Swapping side chains on a minibinder for a DUF695 protein

The target was a DUF695 domain-containing protein from Mucilaginibacter, possibly just one domain of the full protein. The site lay mostly in loops, where many aspartates surrounded a few uncharged and aromatic residues.

Target sequence: MDKRDNLLNKIKACGFPEKEVFVSVAEFFDGNDDDGSIGCNIFPDPPSLNEFRDTLETITKDSRTDIIYVRIADIEDGDWFYTDTVYIAGDYTLEEIEEKFAPLKPDEVYKGLIYSKPSNIPSLKDGSIGYSVWWD

The starting binder was a helical protein of 70 residues: SKKEIRRLERRIRYVEKKIAKKIEELIAAARSGASPSELLAIRNSIIRNERNLEKLRMLLAMLEEAERAQ

Computed backbone of the complex, before any changes:
Amino acid sequence: MDKRDNLLNKIKACGFPEKEVFVSVAEFFDGNDDDGSIGCNIFPDPPSLNEFRDTLETITKDSRTDIIYVRIADIEDGDWFYTDTVYIAGDYTLEEIEEKFAPLKPDEVYKGLIYSKPSNIPSLKDGSIGYSVWWD
Amino acid sequence: SKKEIRRLERRIRYVEKKIAKKIEELIAAARSGASPSELLAIRNSIIRNERNLEKLRMLLAMLEEAERAQ
Repeated sequence: MDKRDNLLNKIKACGFPEKEVFVSVAEFFDGNDDDGSIGCNIFPDPPSLNEFRDTLETITKDSRTDIIYVRIADIEDGDWFYTDTVYIAGDYTLEEIEEKFAPLKPDEVYKGLIYSKPSNIPSLKDGSIGYSVWWD
Repeated sequence: SKKEIRRLERRIRYVEKKIAKKIEELIAAARSGASPSELLAIRNSIIRNERNLEKLRMLLAMLEEAERAQ
């Protein structure tokens, strides 16, 4: 069973689309070669899929990062899964999140989780603040 | 190159599907009594995506012509 099928099974088991489904950065990018699965509306000069992956992996490893998850916004036969939102929490201000994500050209950064909280996102550590980074 | 063309085609497909979904979202929000500001936000997103889709399609046509000329 390939990596797409494994992730699809997880997404369905978590209750997509009736429930919000978030996956790890590693899960979203492992086996993903579809430019446009994130940041499809960026023009001109979109970051490559590899730039998205590398930047988000670096942020994941940052000691200030508590959690980071990728929202599954849609699925389609034959394509990778579509995301429009990264949820990140950590010892960051809004301005610091805007700066860290600037290379990925998001459209908005919101304080807090702007979707219903899925059960698999853990409680935040003391002092950790959550942000929703959104691409139109 | 042929690889660039295929990557752009994939990106165009994602934008097309997103626009279709946003149109469904706009209709559903209107039927459920969403505020004017919520409806305008969805509509502005559709327009922005449609403008970018036109630019992506023009870029694709240019890349396809360049590939045929080689």

Its first helix ran along the target from Asp33 to Asp136, and its second lay beside the target's Asn41, Phe43 and Asp136. Each design was made from the best design so far and compared with it. All structures and verdicts on binding came from computer predictions, not experiments.

1. The first design changed the binder's Val15 to Phe, where the valine had rested against the target's Cys40. The swap was predicted to be very damaging. Phenylalanine reached both Cys40 and Asn41, but the binder's Arg10 traded its salt bridges with Asp33 and Asp34 for one with Asp79. The larger ring may have been hard to fit without disturbing contacts along the helix.

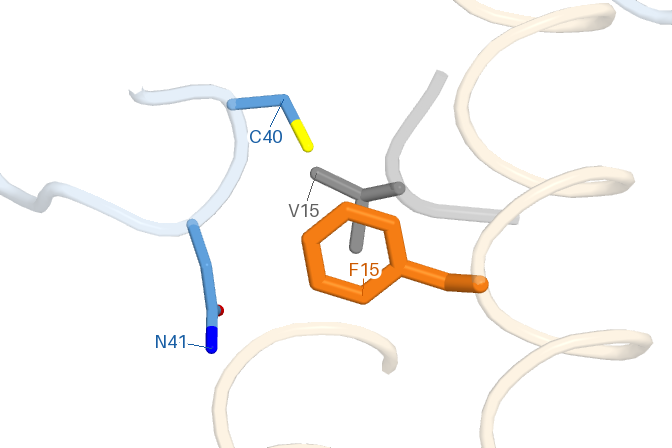
Val15 to Phe beside the target's Cys40 and Asn41, with the old side chain in gray, the new one in orange and target residues in blue. Throughout, dashed lines are the polar contacts of just the one model drawn; the description keeps to bonds found in a majority of the models.

2. Next came Lys18 to Ser. The lysine had lain against the target's Tyr82 and Asp136 and hydrogen-bonded to the Asp136 backbone. This design ranked far worse, and the prediction could not place it reliably on the target. Serine probably lacked the reach, and perhaps the positive charge, to serve this acidic spot.

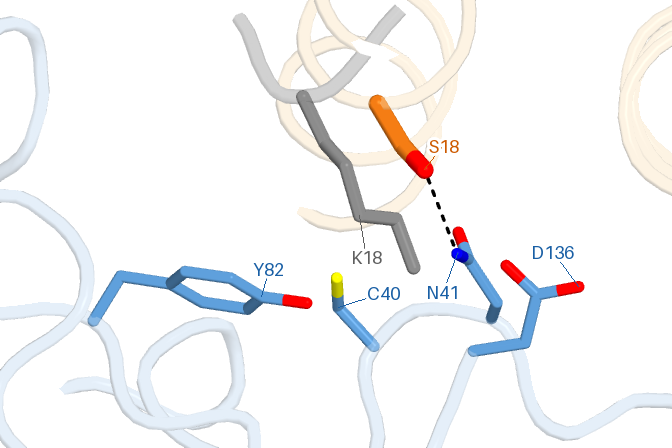
Lys18 to Ser, with the target's Cys40, Asn41, Tyr82 and Asp136.

3. Tyr14 to Phe removed one hydroxyl group. The tyrosine had nestled among the target's Asp34, Gly36, Ser37, Cys40 and Tyr82, with hydrogen bonds to Asp34 and the Trp80 backbone. The change was predicted to be severely damaging, and no trustworthy binding arrangement emerged. Since the ring remained, the hydroxyl's hydrogen bonds likely helped seat the starting design.

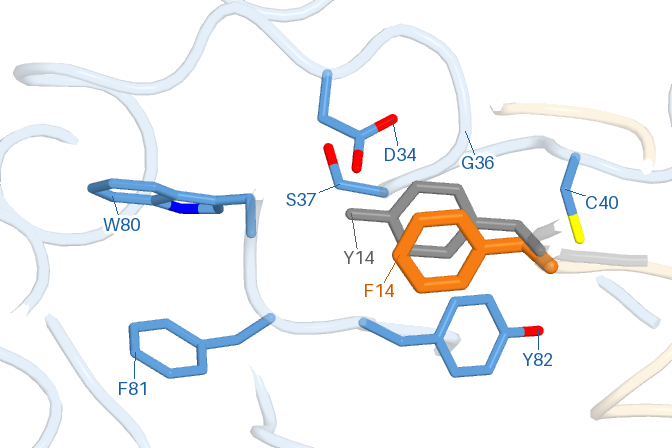
Tyr14 to Phe among the target's Asp34, Gly36, Ser37, Cys40, Trp80, Phe81 and Tyr82.

4. Lys22 to Met replaced a residue that formed a salt bridge with the target's Asp136. The result ranked much worse. Methionine found no lasting partner, and the binder sat differently on the target. Methionine is about as long as lysine but uncharged, which suggested that the charge was what counted.

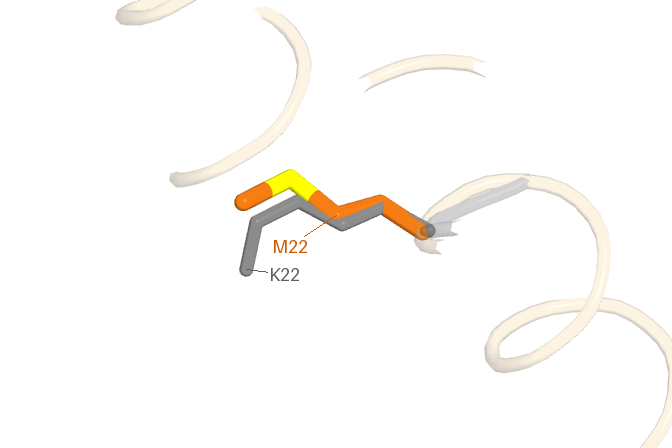
Lys22 to Met in superimposed binders, with no target residue near enough to draw.

5. On the second helix, the swap was Asn49 to Asp, at a position that leaned on the target's Asn41. It was predicted to be damaging. The aspartate made no consistent contact, and the binder took up a different position. Repulsion was a plausible cause, since this part of the helix faced the target's Asp136.

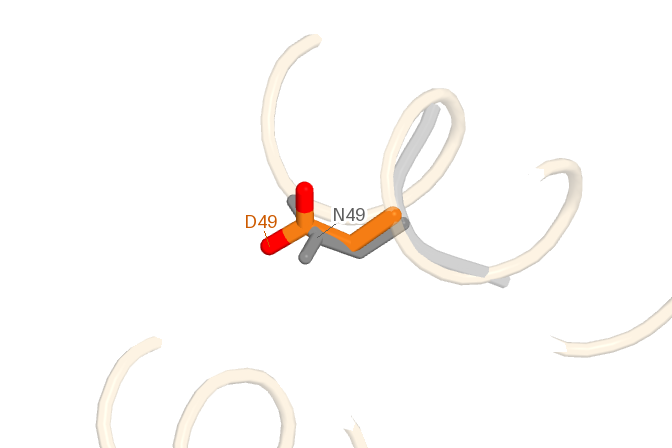
Asn49 to Asp in superimposed binders, with no target residue within drawing range.

6. Two swaps came together, Arg10 to Gly and Lys17 to Arg. Arg10 had formed salt bridges with the target's Asp33 and Asp34 and a hydrogen bond to the Asp33 backbone, while Lys17 had touched Glu76 and paired with Asp79. The combination ranked better and became the best design so far. Gly10 had no stable contact, and Arg17 kept the lysine's partners. Arginine's broad charged tip may have suited those acids, or losing a bulky side chain may have eased the fit. The contacts did not explain the gain, and neither swap was tested alone.

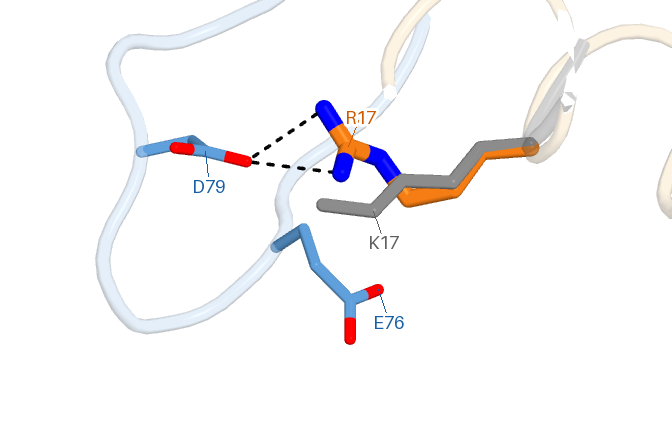
Lys17 to Arg, with the target's Glu76 and Asp79.

7. Lys55 to Pro and Leu56 to Trp altered two binder residues that both rested on the target's Phe43. The pair was predicted to be tolerated, ranking about level, and was not kept. Pro55 fell out of regular contact, Trp56 lay against Cys40, and the binder shifted. Its Lys3 and Arg6 gained salt bridges to Asp33 and Asp79, while Arg13 lost its bridge to Asp79. Such gains may have offset the losses, including the packing on Phe43.

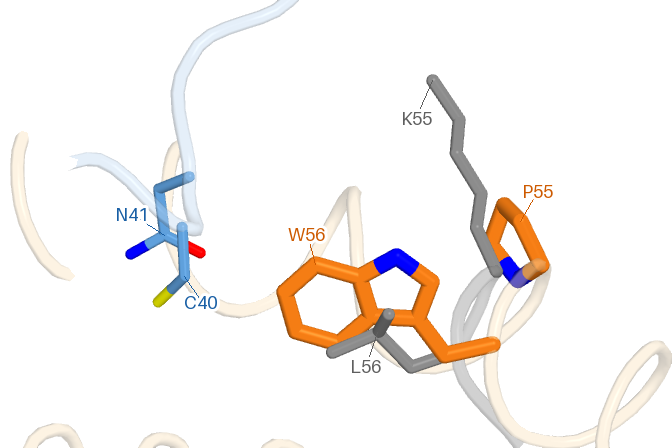
Leu56 to Trp and Lys55 to Pro in superimposed binders, with the target's Cys40 and Asn41.

8. Arg48 to Gly took away a side chain that made a salt bridge with the target's Asp136. The design ranked far worse, with no dependable placement on the target. The missing charge pair was a likely reason, though glycine's flexibility could also have weakened the second helix.

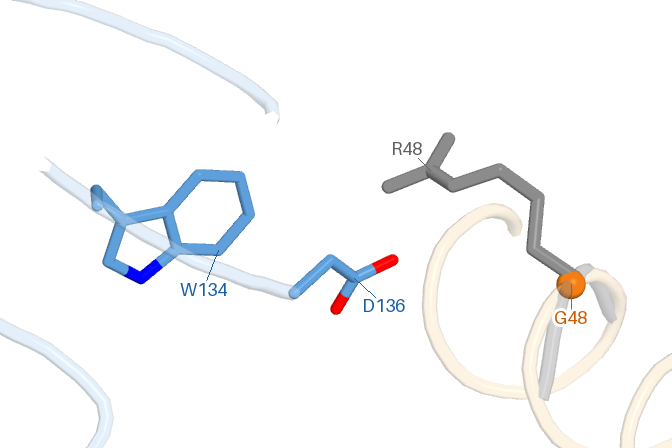
Arg48 to Gly, overlaid on the earlier complex beside the target's Trp134 and Asp136.

9. Back on the first helix came Arg7 to Gln. By now the arginine only grazed the target's Asp35. The swap was predicted to be advantageous and joined Gly10 and Arg17 in the best design so far. Glutamine hydrogen-bonded to Asp79 and to both the side chain and backbone of Asp33, and it lay against Asp34 and Asp79. The binder shifted, with Lys3 pairing with Asp33 and Arg6 with Asp79, while Arg13 lost its bridge to Asp79 and Tyr14 its hydrogen bond to Asp34. A shorter amide apparently fitted between these loops better than a long, underused arginine.

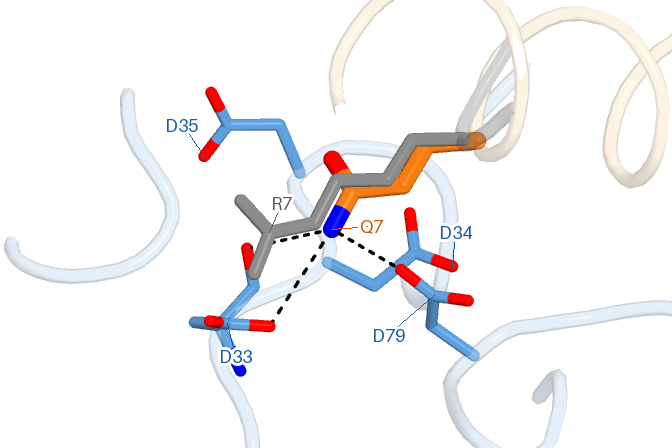
Arg7 to Gln in superimposed binders, with the target's Asp33, Asp34, Asp35 and Asp79.

10. Arg13 to His changed a residue that now lay against the target's Asp77. The ranking hardly moved, so arginine stayed. Histidine only brushed Asp77, which suggested that close contact there contributed little.

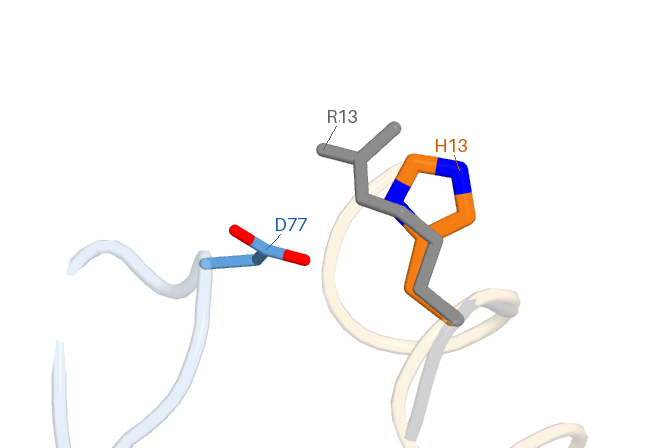
Arg13 to His beside the target's Asp77.

11. Arg13 to Lys put a different positive group in place of the arginine touching Asp77. This was predicted to be tolerated, without an improvement to carry forward. Lysine made the same contact, as might be expected of another long, flexible side chain.

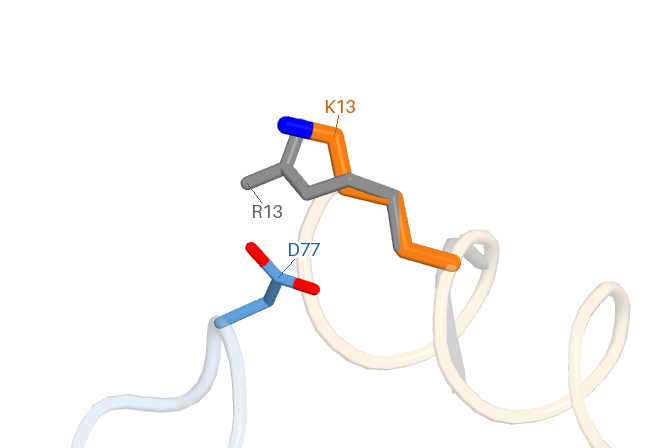
Arg13 to Lys beside the target's Asp77.

12. Arg11 to Tyr replaced a side chain that lay on the target's Cys40 and hydrogen-bonded to its backbone. The residue's own backbone also bonded to Tyr82. The design ranked about the same, and arginine was retained. Tyrosine kept the Tyr82 bond, packed against Gly36, Cys40, Asn41 and Tyr82, and hydrogen-bonded to the Asn41 backbone. Elsewhere, the binder's Asn52 gained a bond to Asn41 and Gln7 lost one to Asp33. Either large side chain seemed able to cover this patch and offer the target's backbone a hydrogen bond.

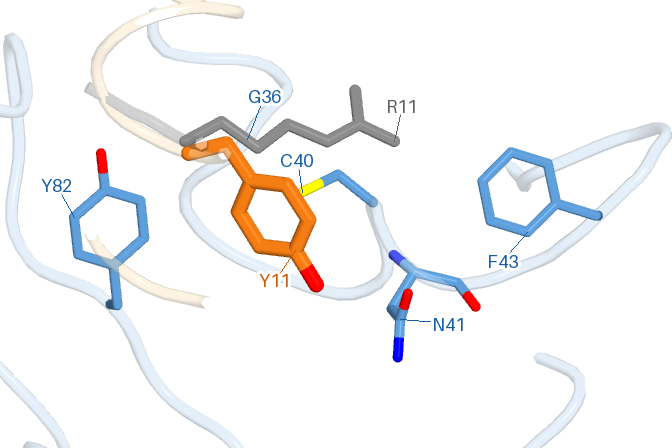
Arg11 to Tyr, with the target's Gly36, Cys40, Asn41, Phe43 and Tyr82.

13. Arg13 to Leu exchanged the charged residue against Asp77 for a hydrophobic one. The swap was predicted to be neutral and was left behind. Leucine still touched Asp77. With histidine, lysine and leucine all ranking like arginine, the position evidently had little need for charge in this arrangement.

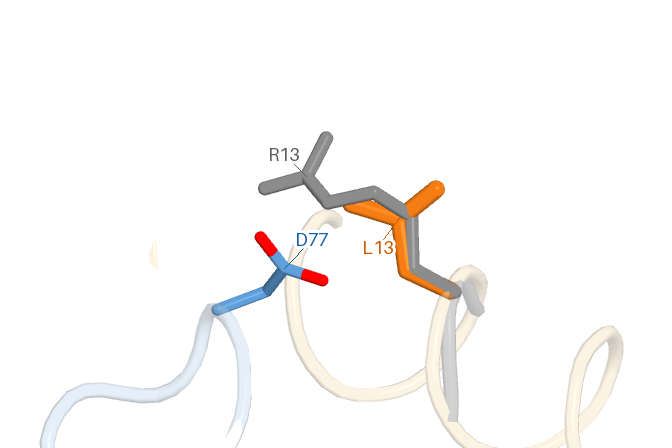
Arg13 to Leu beside the target's Asp77.

14. Gln7 to Phe was combined with Lys18 to Ala. The glutamine had hydrogen-bonded to the target's Asp33 and Asp79, while the lysine now only skimmed Cys40, Asn41 and Asp136. Together they were predicted to be highly damaging, leaving no credible model of the complex. Phenylalanine could not replace the amide's hydrogen bonds, and alanine shortened position 18 as serine had earlier. Either swap, or both, could have been responsible.

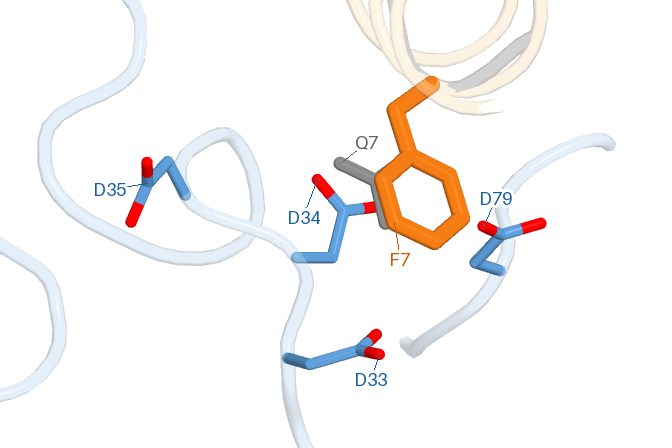
Gln7 to Phe, overlaid on the earlier complex with the target's Asp33, Asp34, Asp35 and Asp79.

15. Asn52 to Asp added a negative charge to the second helix. The asparagine had touched the target's Asn41 and Phe43 and hydrogen-bonded to the Asn41 backbone. This design ranked better and took over as the best design so far. Aspartate kept the packing and bonded to the Asn41 side chain instead. The binder's Lys18 also gained a bond to Asn41, Arg11 reached Gly36 and Tyr14 reached Ala73, although Gln7 lost a bond to Asp33. A carboxylate accepts hydrogen bonds well from an amide, which may explain why it suited this spot on an otherwise acidic surface.

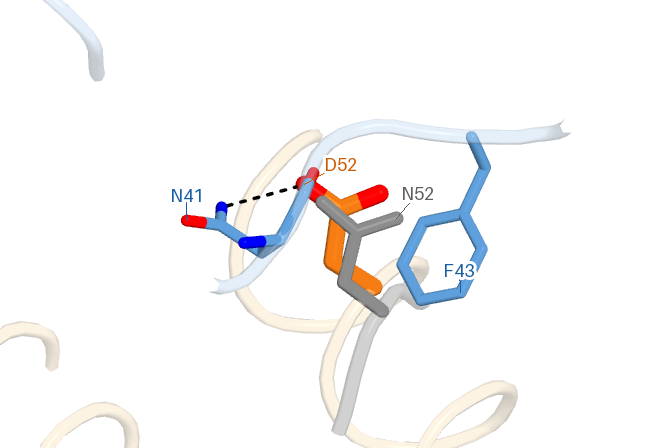
Asn52 to Asp, with the target's Asn41 and Phe43.

16. Lys22 to Met was tried on this updated binder, where the lysine still paired with the target's Asp136. The design ranked far worse and was dropped. Methionine again had no regular partner. Although the binder's Lys18 gained a bond to the Asp136 backbone, Ser45 lost its bond to Asp136 and Tyr14 slipped off Ala73. The same result in two backgrounds strengthened the case for a positive charge here.

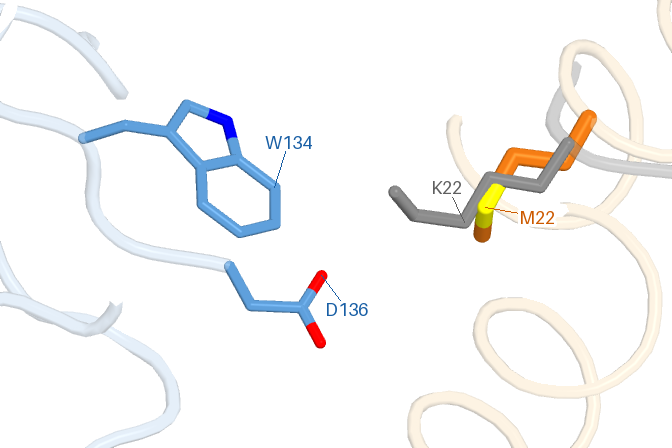
Lys22 to Met, with the target's Trp134 and Asp136.

The best design overall was design 15, which carried Arg7 to Gln, Arg10 to Gly, Lys17 to Arg and Asn52 to Asp. It ranked far better than the start, and its interface was predicted with confidence.

Final sequence: SKKEIRQLEGRIRYVERKIAKKIEELIAAARSGASPSELLAIRNSIIRNERDLEKLRMLLAMLEEAERAQ

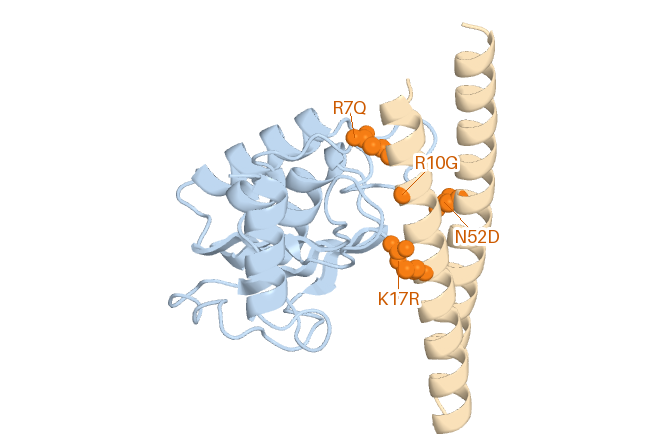
The whole final complex, with the target in pale blue, the binder in pale orange and the side chains that differ from the start as orange spheres.

Against this target, the predictions favored a cluster of positive and polar groups around Asp136. The binder's Lys22 and Arg48 formed salt bridges to it, supported by hydrogen bonds from Ser45 and Asn49. The target's Asn41 was best served by the binder's Asp52, alongside Lys18 and Asn49. Lys55 and Leu56 covered nearby Phe43, though replacing them together was tolerated.

On the first helix, the predictions favored a hydrogen-bonding glutamine at position 7, with Lys3 and Arg6 meeting the target's Asp33 and Asp79. Tyr14 packed among Cys40, Ala73, Asp74 and Tyr82, although its hydroxyl was tested only in the starting design. Arg17, which reached Asp74, Glu76 and Asp77, was favored as a pair with Gly10. Position 11 accepted arginine or tyrosine, and position 13 took every replacement tried.

The predictions argued against removing the charge at binder positions 22 or 48, shortening Lys18, dropping the Tyr14 hydroxyl, placing a bulky ring at 15 or putting an acid at 49. Despite the site's many aspartates, they favored charge matched to each local partner over simply making the binder more positive.